Engineer: The target is a polynucleotide kinase PNKP phosphatase domain-containing protein from unclassified Gammaproteobacteria: MANIILCDIDGTVANNDHRQHFLEGKKDWDGFFSELVNDLPIQTIIDKVIQEQVSDKEIVFLTGRPERYRYSTTLWLKEHFDFDFKLLMRNDGDQRNKLEIKKEIFEKNFKSDEIYCVFENDYELIKMWKELSLVTIEVNL

The starting minibinder has 63 residues: QKRYSKKIRAFRAVLKEFKKEGGDIAAFIEPIRVIRKNFTEEELEMFKEILEENGMDFEKLKQ

Predicted structure:
Amino acid sequence: MANIILCDIDGTVANNDHRQHFLEGKKDWDGFFSELVNDLPIQTIIDKVIQEQVSDKEIVFLTGRPERYRYSTTLWLKEHFDFDFKLLMRNDGDQRNKLEIKKEIFEKNFKSDEIYCVFENDYELIKMWKELSLVTIEVNL
Amino acid sequence: QKRYSKKIRAFRAVLKEFKKEGGDIAAFIEPIRVIRKNFTEEELEMFKEILEENGMDFEKLKQ
């Protein structure tokens, strides 16, 4: 039964524009993630996720954010979502691109027939989710 | 008076999850560092109170 909603964070439910400056020039990833608790909620998408969650759907956030920021990420998520969720993240030190990371996490944890829908903003990831025959809700900012 | 802000509720929920997962205190240093950088003194005082209610030493995590 398709009961799982996969939900991206950055650019999908969390607006991270205020911290993009850390990635200009020499990238400062520690700085970039250190301000994540100040992300603005993308409330229209959050409302859609809540609408799809109504009755019995399991929410799993799937993000390229590294594990060391799990609890600060969880803090932000619990501020903006009133339901229980799971959070799957990149292992610390894993420098692969987000497409490789999310594909691996997906393959290790899920079968495609378990997925009700996917919320995603990244063009390459949207393409990947659709190639896996997943119902994909494309987020355009 | 009790404080019911979404941030306070979220922080209590994070601590509950942390304890349920067997809570390695070292894993909580980064969240405290992030919180200290970004939250007001009033919010930080409330977080300190919550930590103490849960038997955690804010001063140990502050570094």

Where do they meet?

Analyst: The binder's first two helices cover the target's helix from Arg70 to His80, the loop before it, and the stretch from Ser34 to Asn38. All structures and binding effects here are computed predictions, with nothing measured.

Engineer: Each round starts from the best design so far, the parent. True or false: E30G weakens predicted binding.

Analyst: True, and by a lot. The binder's Glu30, in its second helix, rests against the target's Arg68 and Tyr69. With glycine, no reliable complex emerges, perhaps because it removes that contact and loosens the helix.

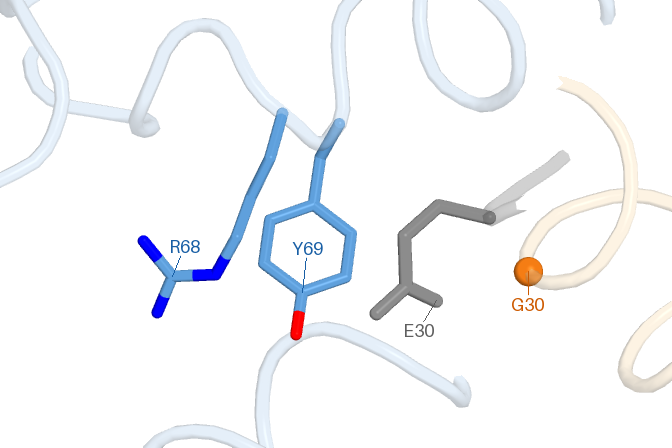
E30G beside the target's Arg68 and Tyr69, with the old side chain gray, the new orange and target residues blue. Throughout, dashed lines are the polar contacts of just the one model drawn; only those that persist from model to model count as bonds in the text.

Engineer: Does E30Y gain or lose predicted affinity?

Analyst: Neither; it stays about level. Tyrosine lies against the same two target residues, suggesting that covering them matters more than a negative charge. The parent stays.

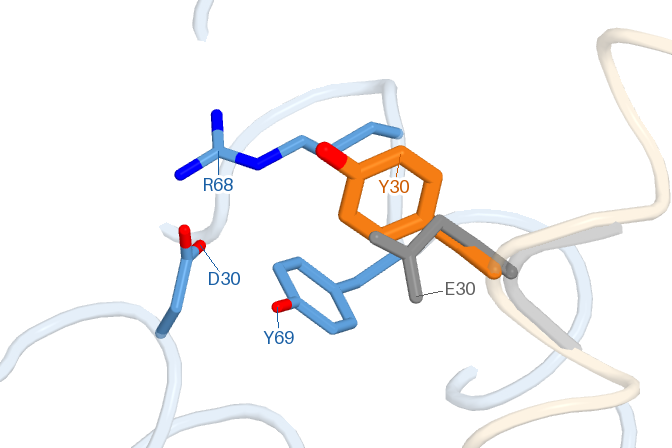
E30Y near the target's Asp30, Arg68 and Tyr69.

Engineer: Up, down or flat: binding after N38F with E59Q?

Analyst: Down, in the prediction, and the docking is uncertain. The binder's Asn38 hydrogen-bonds to the target's Ser34 backbone and Asn38, which phenylalanine's ring cannot do. That is the likelier cause, since Glu59, in the binder's fourth helix, has no lasting target contact.

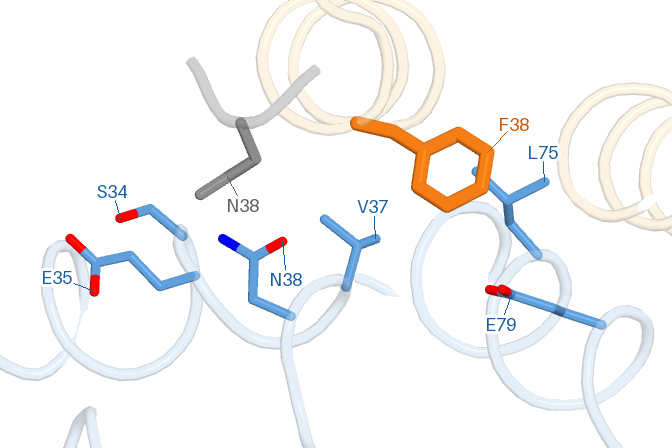
N38F overlaid on the parent's pose, near the target's Ser34, Val37 and Asn38.

Engineer: What happens if we go with A10M, E17R and F28E?

Analyst: Predicted binding gets much weaker, with no dependable arrangement. The binder's Ala10 fits against the target's Lys78 and Glu79, Glu17 grazes Lys78, and Phe28 meets Tyr71. Crowding by methionine, repulsion by arginine or loss of the aromatic ring could each contribute.

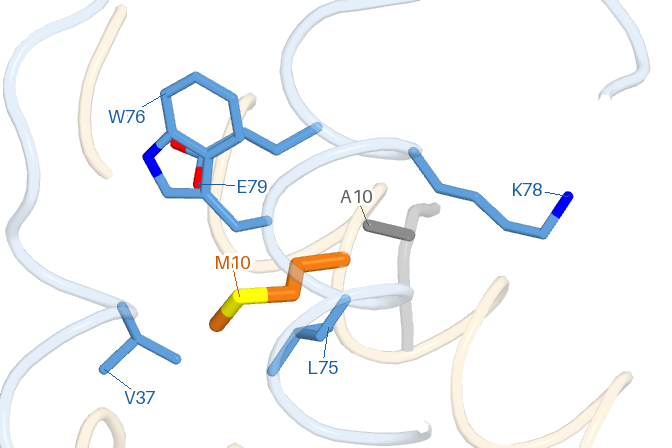
A10M overlaid on the parent's pose, near the target's Leu75, Lys78 and Glu79.

Engineer: If we make F28Y and E30G, do we lose affinity?

Analyst: Yes, predicted affinity falls sharply and the complex is unresolved. E30G does that alone, so we learn little about adding a hydroxyl beside the target's Tyr71.

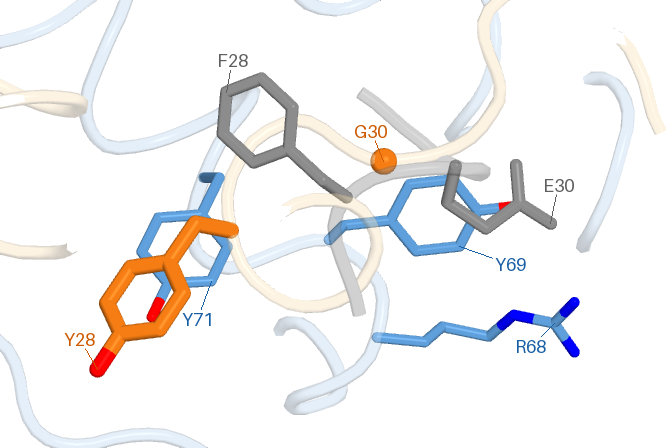
F28Y and E30G overlaid on the parent's pose, near the target's Arg68, Tyr69 and Tyr71.

Engineer: Does F11M with E17Y retain, exceed or fall short of the parent's binding?

Analyst: It is predicted to fall far short, without a convincing fit. In the binder's first helix, Phe11 covers the target's Leu75 and Glu17 lies near Lys78. Losing either the ring or the acid may be responsible.

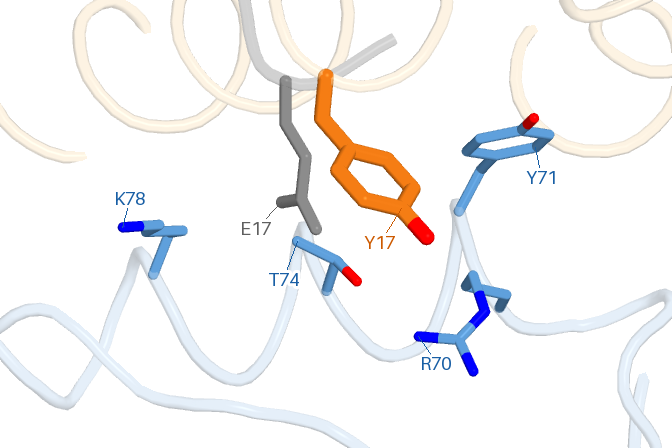
E17Y near the target's Tyr71, Thr74 and Lys78.

Engineer: True or false: K6R with A27Q makes a weaker binder.

Analyst: False, it is predicted to be stronger. The binder's Lys6 only brushes the target's Glu79, whereas arginine hydrogen-bonds to that residue's backbone and forms a salt bridge with Asp82. Glutamine leans on the target's Tyr71, which alanine scarcely reaches. Either could help, and both enter the parent.

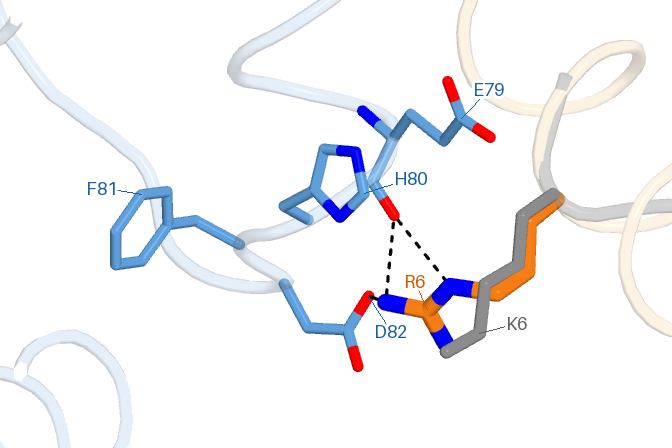
K6R near the target's Glu79, His80 and Asp82.

Engineer: Tell me whether A10S, K37V and N38D together gain or lose affinity.

Analyst: They lose heavily in the prediction, leaving no trustworthy complex. Valine cannot make the binder's Lys37 bonds to the target's Ser34 and Glu35. Aspartate lacks the amide that donates to the Ser34 backbone, and serine makes the snug position 10 polar. Their shares are unknown.

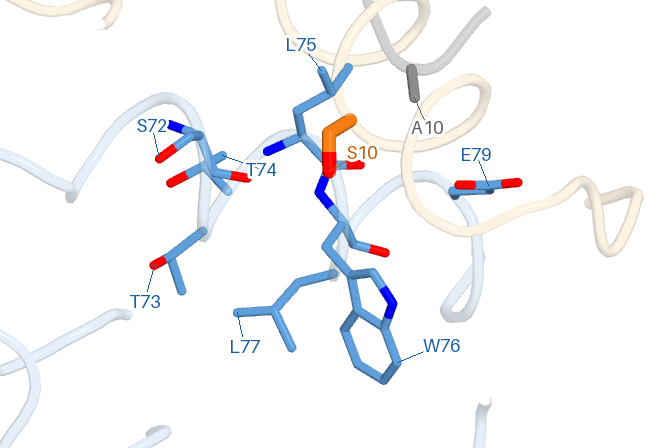
A10S overlaid on the parent's pose, near the target's Thr74, Leu75 and Glu79.

Engineer: Up, down or flat after F11L, E17D and R33E?

Analyst: Predicted binding goes down. Leucine still touches the target's Leu75, and aspartate keeps a salt bridge that Glu17 makes with Lys78 in this parent. The binder's position 33 loses only a faint contact with the target's Tyr69. Those contacts don't clearly explain the drop.

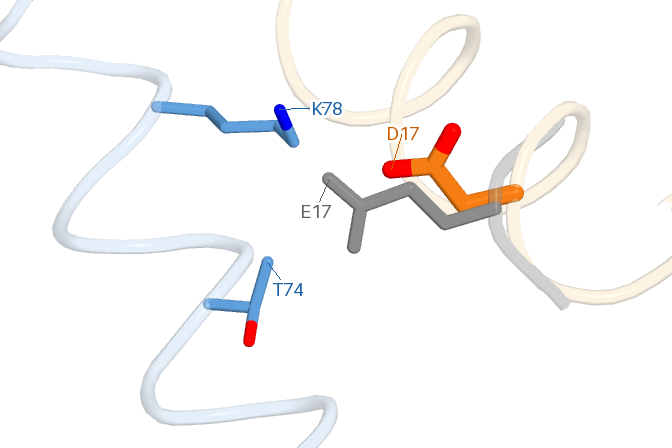
E17D near the target's Thr74 and Lys78.

Engineer: What happens with A13G and E30K?

Analyst: Modelled binding gets far weaker, and the placement is unreliable. The binder's Ala13 touches the target's Lys78, while Glu30 meets Arg68 and hydrogen-bonds to Tyr69. Glycine may loosen the first helix, and lysine may repel Arg68.

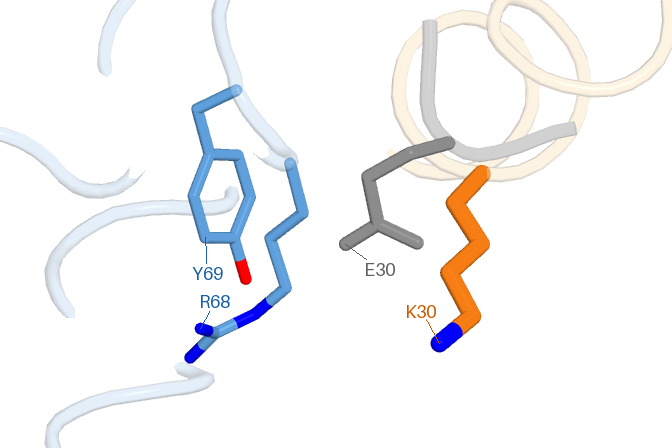
E30K overlaid on the parent's pose, near the target's Arg68 and Tyr69.

Engineer: If we make P31E, do we lose affinity?

Analyst: No, predicted affinity rises greatly. The binder's Pro31 touches only the target's Tyr71. Glutamate extends to Arg68 and Tyr69 and hydrogen-bonds to the backbones of Arg70, Tyr71 and Ser72, plus the Ser72 side chain. It probably caps the start of that helix, where exposed backbone NH groups suit a carboxylate.

Nearby, the binder's Asp24 backbone gains a hydrogen bond to Tyr71 and Gln27 gains one to the target's Glu67 backbone, while Glu21 loses its bond to Tyr71. This becomes the parent.

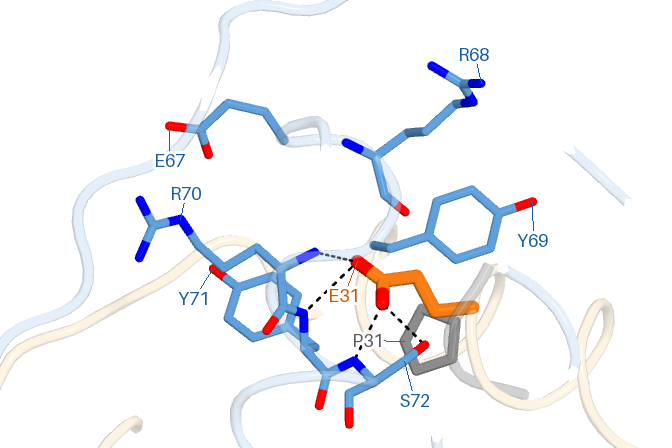
P31E beside the target's Glu67 through Ser72.

Engineer: Does F18N with Q27L retain, exceed or fall short of that parent?

Analyst: It falls short in the prediction. Asparagine replaces the binder's ring against the target's Tyr71, though it adds a hydrogen bond there. Leucine loses the bond to Glu67 and hardly reaches Tyr71, and the binder's Asp24 lets go too. A looser enclosure of Tyr71 may be the cause.

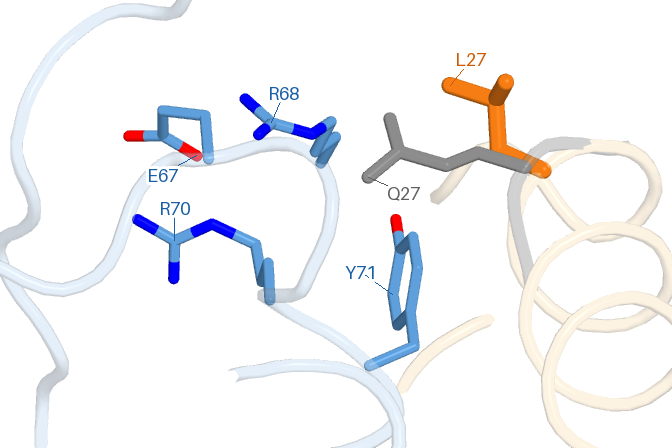
Q27L near the target's Glu67, Arg68 and Tyr71.

Engineer: True or false: R9V with I32G weakens binding.

Analyst: True, predicted binding is much weaker. Valine removes the binder's Arg9 salt bridge to the target's Asp82, and the Glu17 bridge to Lys78 also disappears. The binder's Ile32 merely skims the target's Leu75, but glycine there could undermine the second helix. Neither substitution is isolated.

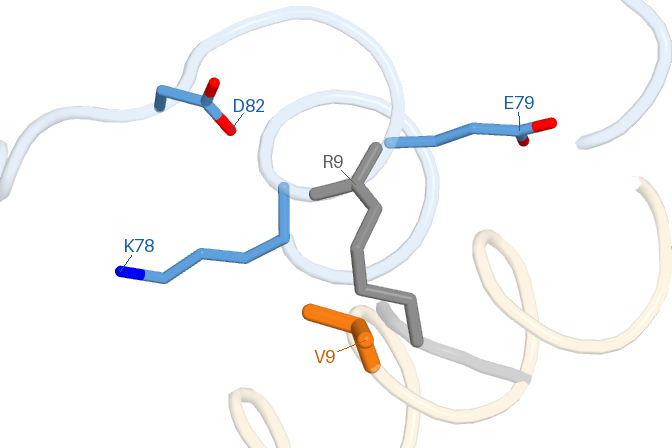
R9V near the target's Lys78, Glu79 and Asp82.

Engineer: Tell me whether K7R, V14L and A26D together gain or lose affinity.

Analyst: They gain predicted affinity. The binder's Lys7 makes only glancing contacts, but arginine hydrogen-bonds to the target's Val37 backbone and Asn38 and pairs with Glu79. The larger leucine adds the target's Tyr71 to valine's contacts with Thr74 and Leu75. Position 26 stays off the interface. Credit can't be divided, and all three carry forward.

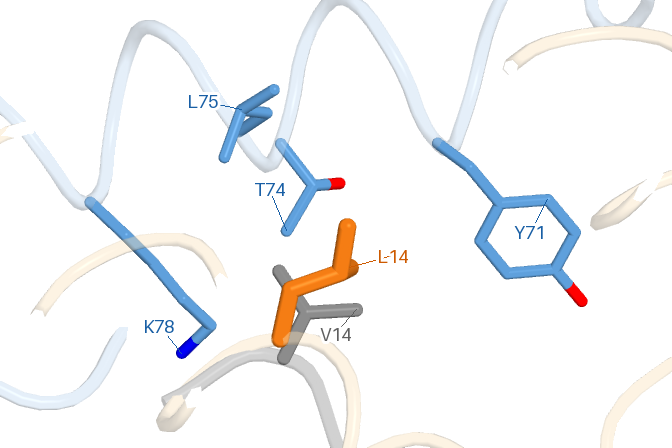
V14L against the target's Tyr71, Thr74, Leu75 and Lys78.

Engineer: Up, down or flat after L14N and N38D?

Analyst: Far down, as modelled, with no settled complex. Asparagine puts a polar group in the binder's hydrophobic contact with the target's Tyr71 and Leu75. Aspartate again removes a donor to the Ser34 backbone. Either could be costly.

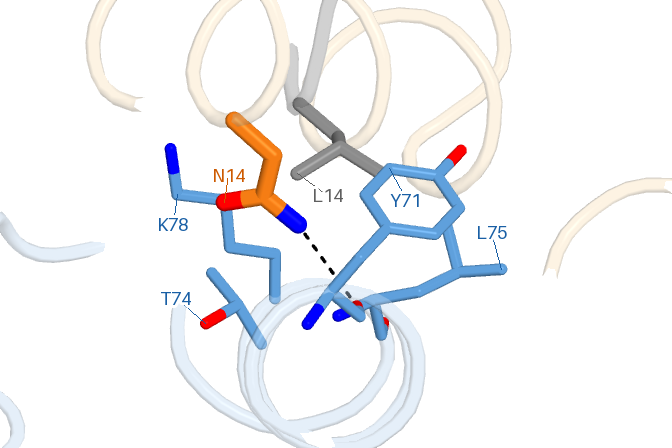
L14N near the target's Tyr71, Thr74, Leu75 and Lys78.

Engineer: What happens if we go with E17D, K19V and V34I?

Analyst: Nothing really; predicted binding is roughly unchanged, so the parent stays. Aspartate keeps the bridge to the target's Lys78, isoleucine meets Ser34 as valine does, and the binder's position 19 has no steady partner. This hints that E17D is not behind the earlier drop, though the parent differs.

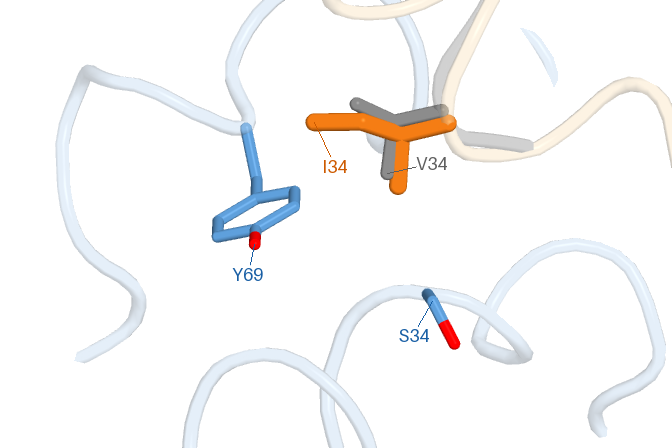
V34I near the target's Ser34 and Tyr69.

Engineer: If we make A13S and I25L, do we lose affinity?

Analyst: No, predicted affinity is about the same. Serine keeps alanine's contact with the target's Lys78 and adds a hydrogen bond, perhaps worth little where water competes. The binder's position 25 stays clear of the target. Neither is carried forward.

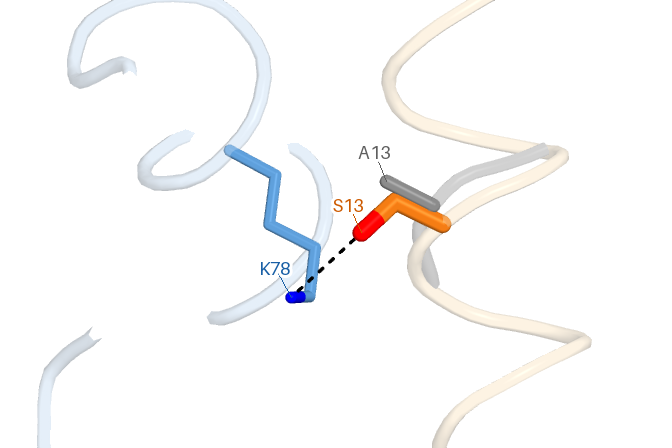
A13S beside the target's Lys78.

Engineer: Do A13S, Q27A and I35M together retain, exceed or fall short of the parent's binding?

Analyst: They retain it in the prediction, and the parent stays. Serine again bonds to the target's Lys78, while alanine gives up Glu67 and Tyr71. Methionine keeps isoleucine's contacts with the target's Ser34, Val37 and Ser72 and adds Leu36 and Tyr69. That may compensate, or the binder's Gln27 may be dispensable.

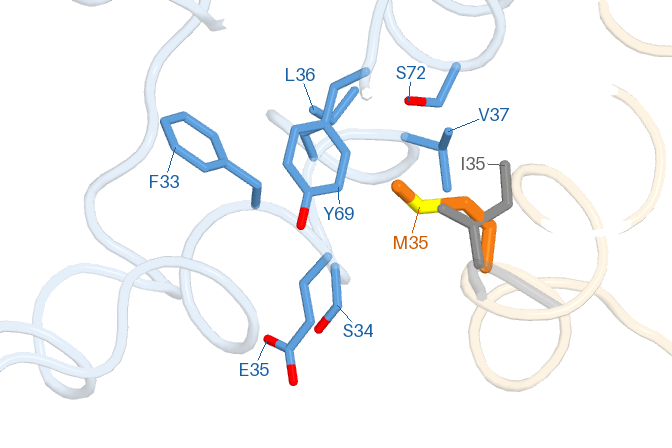
I35M near the target's Ser34, Leu36, Val37, Tyr69 and Ser72.

Engineer: True or false: F11W with N38G makes a weaker binder.

Analyst: True, it is predicted to be weaker. Tryptophan still covers the target's Leu75. Glycine bonds to the target's Asn38 through its backbone but loses Ser34 and Val37, and the binder's Lys37 loses its bonds to Ser34 and Glu35. That points toward the glycine without clearing the tryptophan.

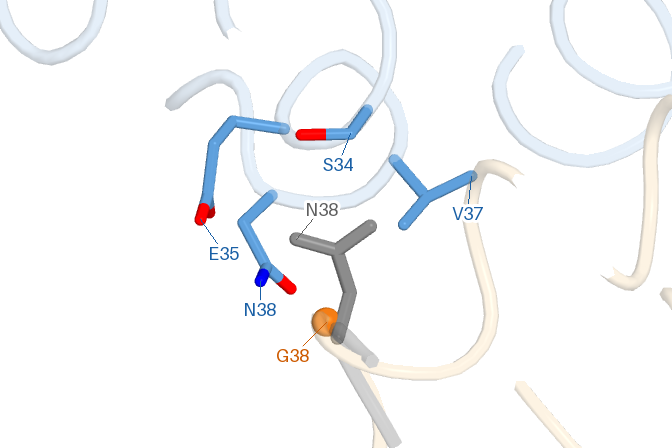
N38G near the target's Ser34, Glu35, Val37 and Asn38.

Engineer: Which design is best overall?

Analyst: The parent carrying K6R, K7R, V14L, A26D, A27Q and P31E. Its modelled interface is confident, and it is predicted to bind far better than the start: QKRYSRRIRAFRALLKEFKKEGGDIDQFIEEIRVIRKNFTEEELEMFKEILEENGMDFEKLKQ

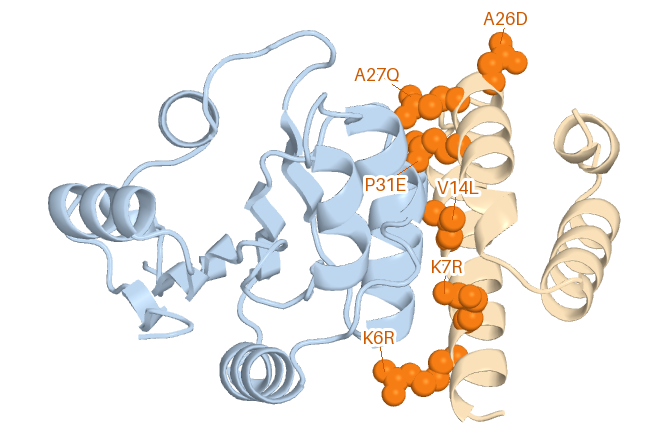
The final complex, target pale blue and binder pale orange, with side chains that differ from the start as orange spheres.

Engineer: So what does this target want from a binder?

Analyst: The predictions most clearly favor glutamate at binder position 31, bonding to the target's backbone from Arg70 to Ser72. They also favor hydrophobic side chains at binder positions 11, 14, 18 and 28 around the target's Leu75 and Tyr71, and at 34 and 35 against Ser34.

On the edges, they favor arginines at binder positions 6, 7 and 9 toward the target's Glu79 and Asp82, an acid at 17 for Lys78, and Lys37 and Asn38 for the target's Ser34 to Asn38. Small residues suit binder positions 10 and 13, and glutamate or tyrosine suits 30.

They disfavor glycine in the contacting helices, positive charge facing the target's Arg68 or Lys78, polar replacements in the hydrophobic patch, and losing the binder's Asn38 amide. Apart from glycine at 30, those warnings come from combined substitutions and remain inferences.